# Substitutions in a minibinder against a bacterial DUF3127 protein

The binder covers a patch of strands and loops on a bacterial DUF3127 domain-containing protein, where aromatic rings lie among positively charged and polar side chains.

Target sequence: MYELSGTVKQIFEEKTFGSGFNVREFVVTTEADKYPQDICLQCVKEKVEMVNQLKEGEKVKVSFDLRGREYQGRYFVNLNAWKVESAGAGSDSSNNGDEPPPFDPSDEILDEEPPF

Starting binder, a helical design of 78 residues: SMLRRKLVKETIMGLAFQKIIPEERARELINLLENGDPREAAREVIRIIRAMLKRSDDYRDDYEKFIRIAEEFIRELN

Predicted structure:
Amino acid sequence: MYELSGTVKQIFEEKTFGSGFNVREFVVTTEADKYPQDICLQCVKEKVEMVNQLKEGEKVKVSFDLRGREYQGRYFVNLNAWKVESAGAGSDSSNNGDEPPPFDPSDEILDEEPPF
Amino acid sequence: SMLRRKLVKETIMGLAFQKIIPEERARELINLLENGDPREAAREVIRIIRAMLKRSDDYRDDYEKFIRIAEEFIRELN
């Protein structure tokens, strides 16, 4: 279980492979003391919707897993994001309507279920 | 068929995007598919995915669909 916090720097276009394998990448600039890092994370399939709701400049906390692969002695990793939370440093929510975001499907309660 | 060849090409591109193979390898396989031995390119795609599935269950159903696409393409070439 890994987490990072930062500011959304870039959101890439969604790509679809084969018969519906959807992927979308985004970059978060970490909240580091001295040397912020630009970290690319990937969402796949139904999790792509989390990226579709993001905006550049938004402060977020991202929960992710590591997906590692070896090919001919070379090692590769994807950071697979499975949860994105707004983590605004100030109160960026200026909507005083007390209206929650559009209601979410029940699969948003994955935090209450056992992991994977 | 031209459609299945396109789907095999997209599978190869997806393997690279998911970092299952390096981009250079994907370019080699696409060149083999389009300008060389398309049957061998599709067989290599199947081998790569099967090797990956021995070590991971991540998106198994999706990768098995990619195998079937490559298998059907090989069948069309016969």

All structures and effects on binding here are computed, not measured. Each mutant is made from, and compared with, the best design so far, called the reference.

## Y59Q

Q: Is predicted binding worse or better with Y59Q?

A: Worse. In a binder loop, Y59 rests against target F21, V44 and K45. The glutamine mutant cannot be placed reliably, so its contacts are unknown. Tyrosine stays.

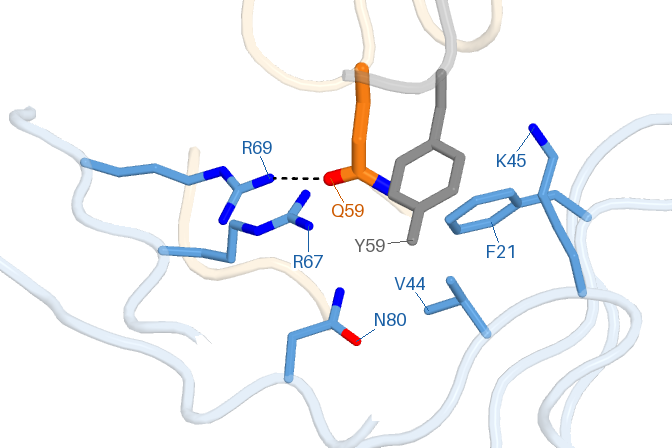
Y59Q, with the old side chain gray, the new one orange, and target residues including F21, V44 and K45 blue. The close-ups each come from a single predicted structure, whose polar contacts are dashed; some don't hold up in repeat predictions, and the text doesn't count them.

## M52F

Q: In predicted binding, is M52F an improvement or a regression?

A: An improvement. Methionine in binder helix 3 only grazes target R69, whereas phenylalanine packs against it, plausibly because a ring suits arginine's flat end. Binder Q18 and K19 also gain contact with that arginine. M52F is carried forward.

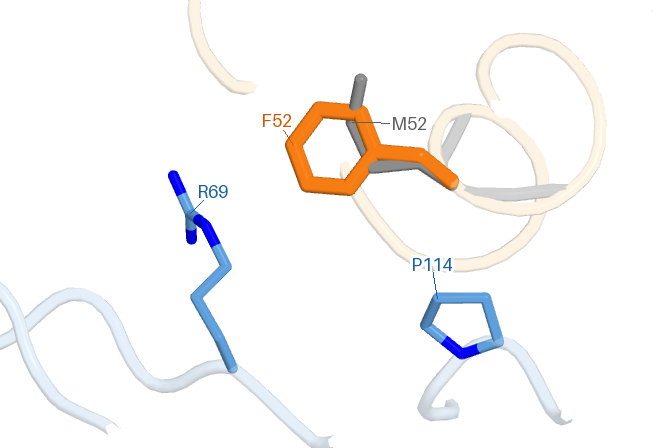
M52F beside target R69 and P114, with the old binder overlaid on the new pose.

## I21V

Q: Which way does modelled affinity move with I21V?

A: Nowhere; it stays about level. Both side chains touch target Y71 from a binder loop, suggesting that isoleucine's extra carbon adds little. The reference keeps I21.

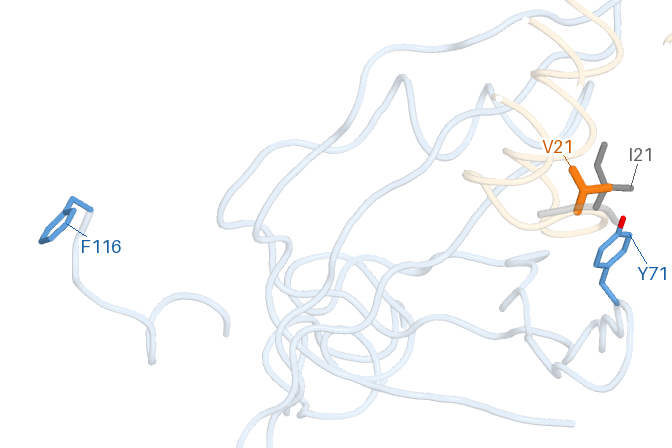
I21V near target Y71 and F116.

## F66H

Q: Might F66H be expected to bind more poorly?

A: Yes, poorer binding is expected. Phenylalanine in binder helix 4 covers target F17, G18 and F21. Histidine hydrogen-bonds to the target S19 backbone but leaves both aromatic rings, apparently a poor exchange. F66 stays.

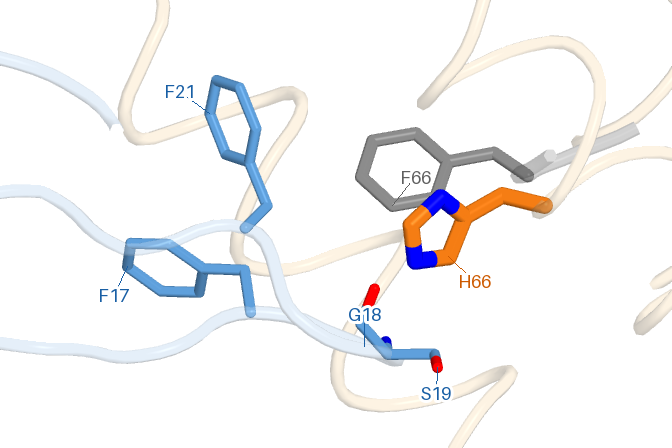
F66H with target F17, G18, S19 and F21.

## I69Q

Q: Is computed binding worse or better with I69Q?

A: Worse. Isoleucine in binder helix 4 merely brushes target G18 and S19, and glutamine makes no lasting contact. Binder F66 loses its packing against target F17 and F21, so I69, which is retained, may help position that ring.

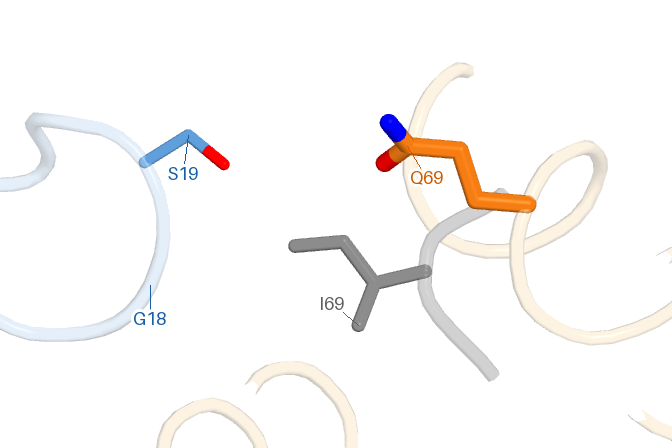
I69Q near target G18 and S19.

## Q18Y

Q: Is Q18Y a predicted improvement or a regression from the reference?

A: A large regression. From binder helix 1, Q18 lies against target F21 and hydrogen-bonds to Q42, while its backbone bonds to target R69 and N78. The mutant has no dependable pose, perhaps because tyrosine is too bulky for this polar network. Q18 stays.

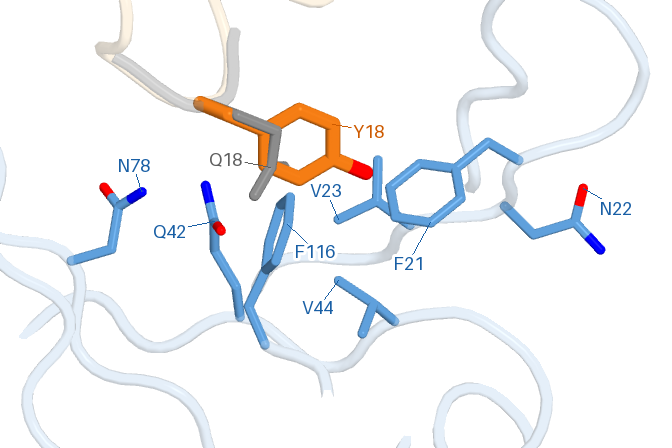
Q18Y among target F21, V23, Q42 and N78.

## F17M

Q: In which direction does predicted affinity move with F17M?

A: Upward. Methionine in binder helix 1 preserves the packing against target K15, F17, V23 and E25, and adds a backbone hydrogen bond to target Q42. Its flexibility may let the helix settle closer. This mutant becomes the reference.

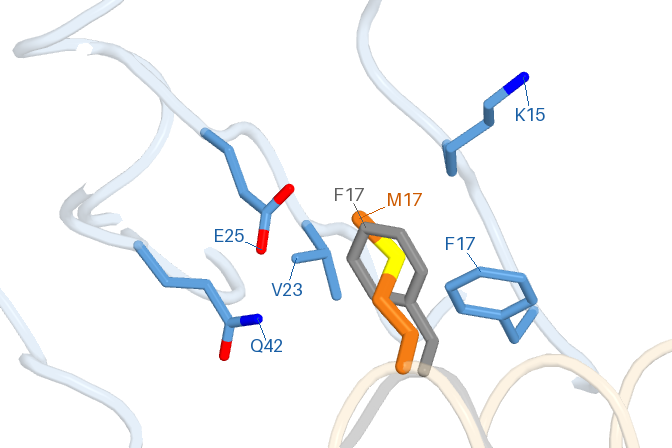
Binder F17M with target K15, F17, V23, E25 and Q42.

## G14I

Q: Should G14I be expected to weaken binding?

A: No; it should bind better. Glycine in binder helix 1 scarcely reaches target F17, while isoleucine meets both target F17 and F21, probably filling a hydrophobic gap. Binder E10 and M17 also gain hydrogen bonds. G14I is kept.

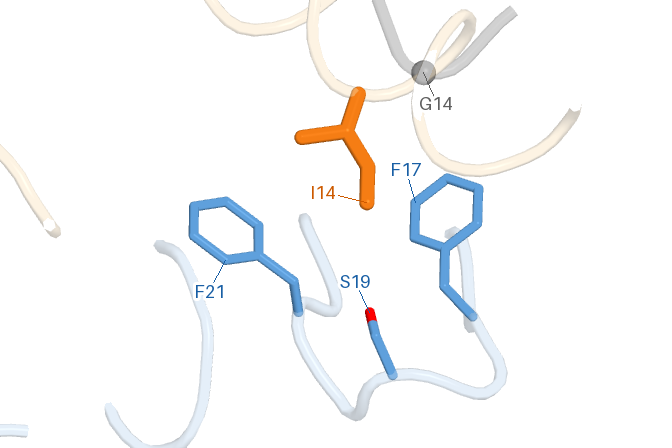
G14I beside target F17, S19 and F21.

## I14L, F52M and F66Y

Q: Is modelled binding worse or better with I14L, F52M and F66Y together?

A: Worse. Binder L14 still touches target F17 and F21, and binder Y66 keeps its packing while adding a hydrogen bond to target S19. Binder M52 loses hold of target R69. That reverses an earlier gain, but the three effects cannot be separated. None is kept.

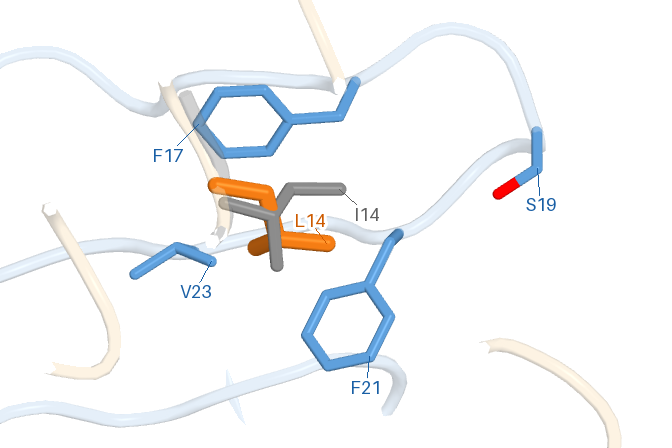
I14L with target F17, S19, F21 and V23.

## F66Q

Q: For computed binding, is F66Q an improvement or a regression?

A: A regression. The binder trades packing against target S19 and F21 for a hydrogen bond to S19, and its pose shifts. The ring seems to help seat helix 4, and it stays.

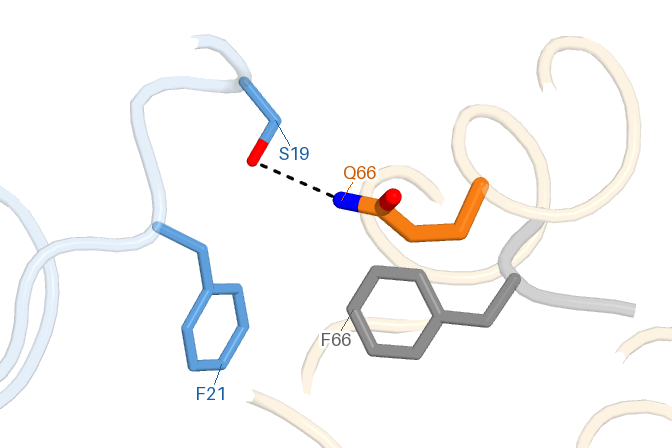
F66Q near target S19 and F21.

## D57M

Q: Where does predicted affinity go with D57M?

A: It stays about the same. Neither side chain in this binder loop touches the target consistently, which may explain why losing the charge matters little. The reference is unchanged.

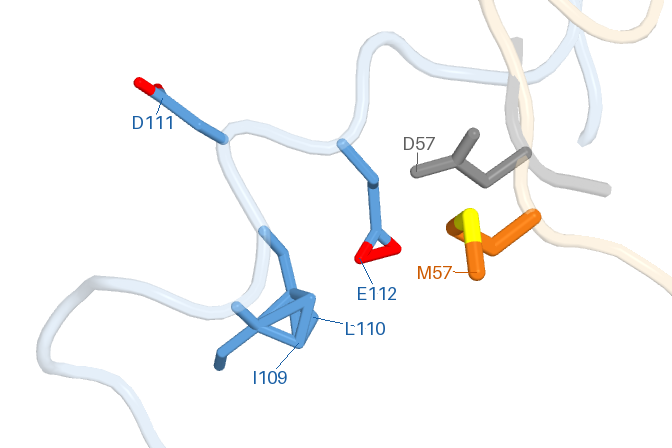
D57M with target I109, L110, D111 and E112.

## D57E, D58E and Y59N

Q: Might D57E, D58E and Y59N together be expected to impair binding?

A: No; better binding is expected. In this binder loop, E57 still has no steady partner. The longer E58 keeps the salt bridges to target R67 and R69 and adds packing against R67. Binder N59 gives up target V44 and K45, but retains F21 and hydrogen-bonds to R67. Closer engagement of that arginine may explain the gain, though no single substitution can be credited. All three are carried forward.

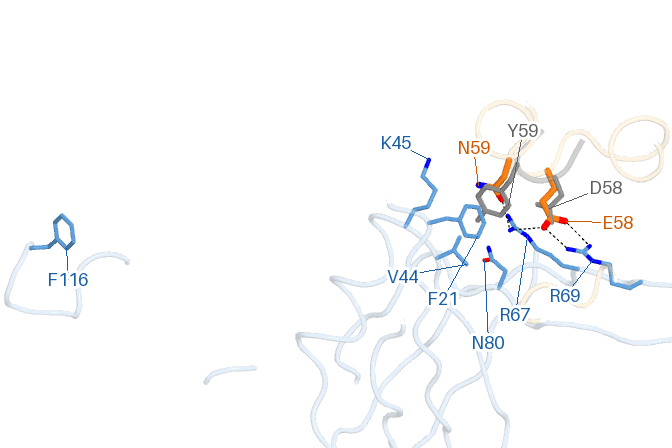
Y59N and D58E among target F21, V44, K45, R67 and R69.

## F66I

Q: Is binding predicted to be worse or better with F66I?

A: Worse. Isoleucine only skims target S19 and F21, where phenylalanine packs. Hydrophobicity without the ring's reach appears insufficient, so F66 remains.

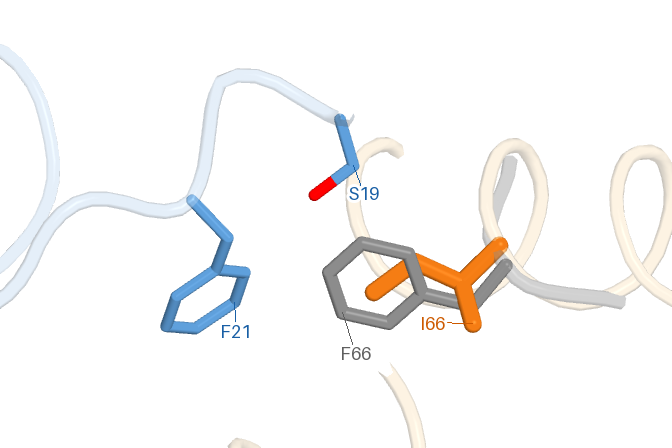
F66I by target S19 and F21, with the old binder overlaid on the new pose.

## M13Q

Q: In modelled binding, is M13Q an improvement or a regression?

A: Neither; it performs on par. Both residues lean on target F17 from binder helix 1, suggesting that this contact tolerates a polar tip. M13 stays.

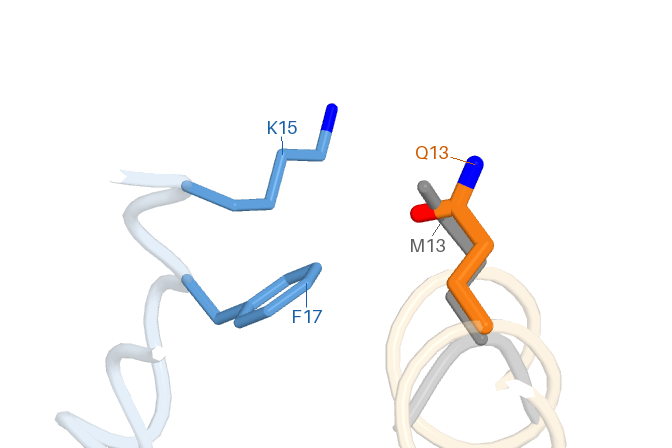
M13Q near target K15 and F17.

## F52Y

Q: Which way does computed affinity move with F52Y?

A: Downward. Tyrosine loses phenylalanine's contact with target R69, and binder E58 loses its salt bridge to the same arginine. The added hydroxyl may keep the ring from seating. F52 is retained.

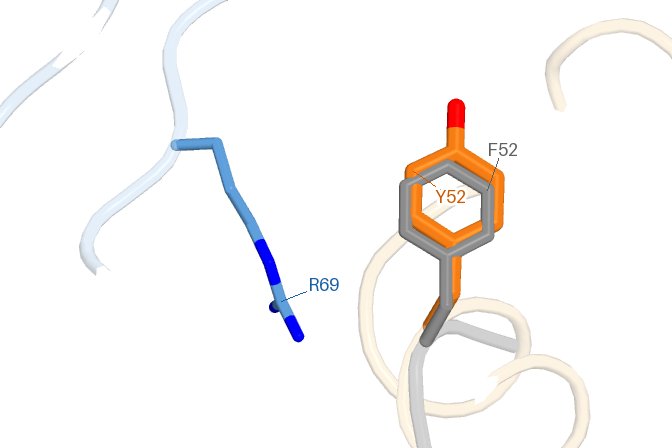
F52Y beside target R69.

## D62N

Q: Might D62N be expected to bind more poorly?

A: No; binding should be similar. This residue in binder helix 4 still packs against target F21 and K45. A hydrogen bond replaces the salt bridge to K45, and binder N59 adds another, perhaps compensating. The reference keeps D62.

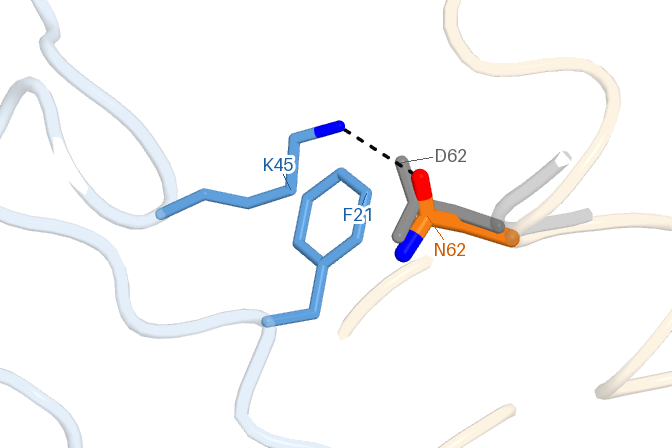
D62N with target F21 and K45.

## M13Y

Q: Is predicted binding worse or better with M13Y?

A: Neither; it is essentially unchanged. Tyrosine keeps methionine's contact with target F17 and also reaches P114, P115 and F116 at the target's tail. The contacts do not explain why this brings no gain. M13 remains.

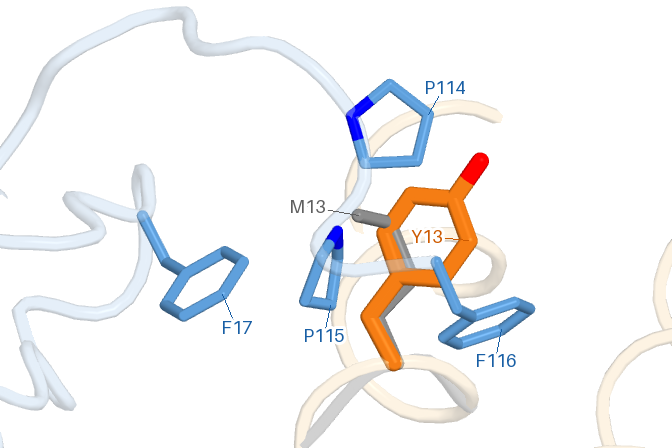
M13Y with target F17, P114, P115 and F116, the old binder overlaid on the new pose.

## What this target wants

The best design carries G14I, F17M, M52F, D57E, D58E and Y59N. It is predicted to bind far better than the start, with a confidently modelled interface.

Final sequence: SMLRRKLVKETIMILAMQKIIPEERARELINLLENGDPREAAREVIRIIRAFLKRSEENRDDYEKFIRIAEEFIRELN

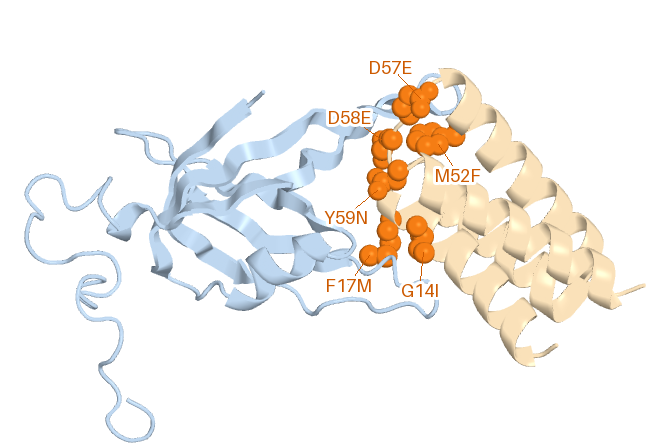
The final complex, with the target pale blue, the binder pale orange, and side chains that differ from the start as orange spheres.

The predictions favor hydrophobic packing around target F17 and F21, supplied by isoleucine at binder position 14, flexible methionine at 17 and phenylalanine at 66, with I69 as a likely support. They also favor binder Q18 for hydrogen bonding to target Q42, and binder F52 against target R69. Binder E58 and N59, favored as a group with E57, offer acidic and polar partners for target R67.

Binder positions 13, 21, 57 and 62 tolerate the substitutions tried. The predictions argue against tyrosine at 18 or 52, glutamine at 59 or 69, and smaller replacements for F66, even those that add a hydrogen bond.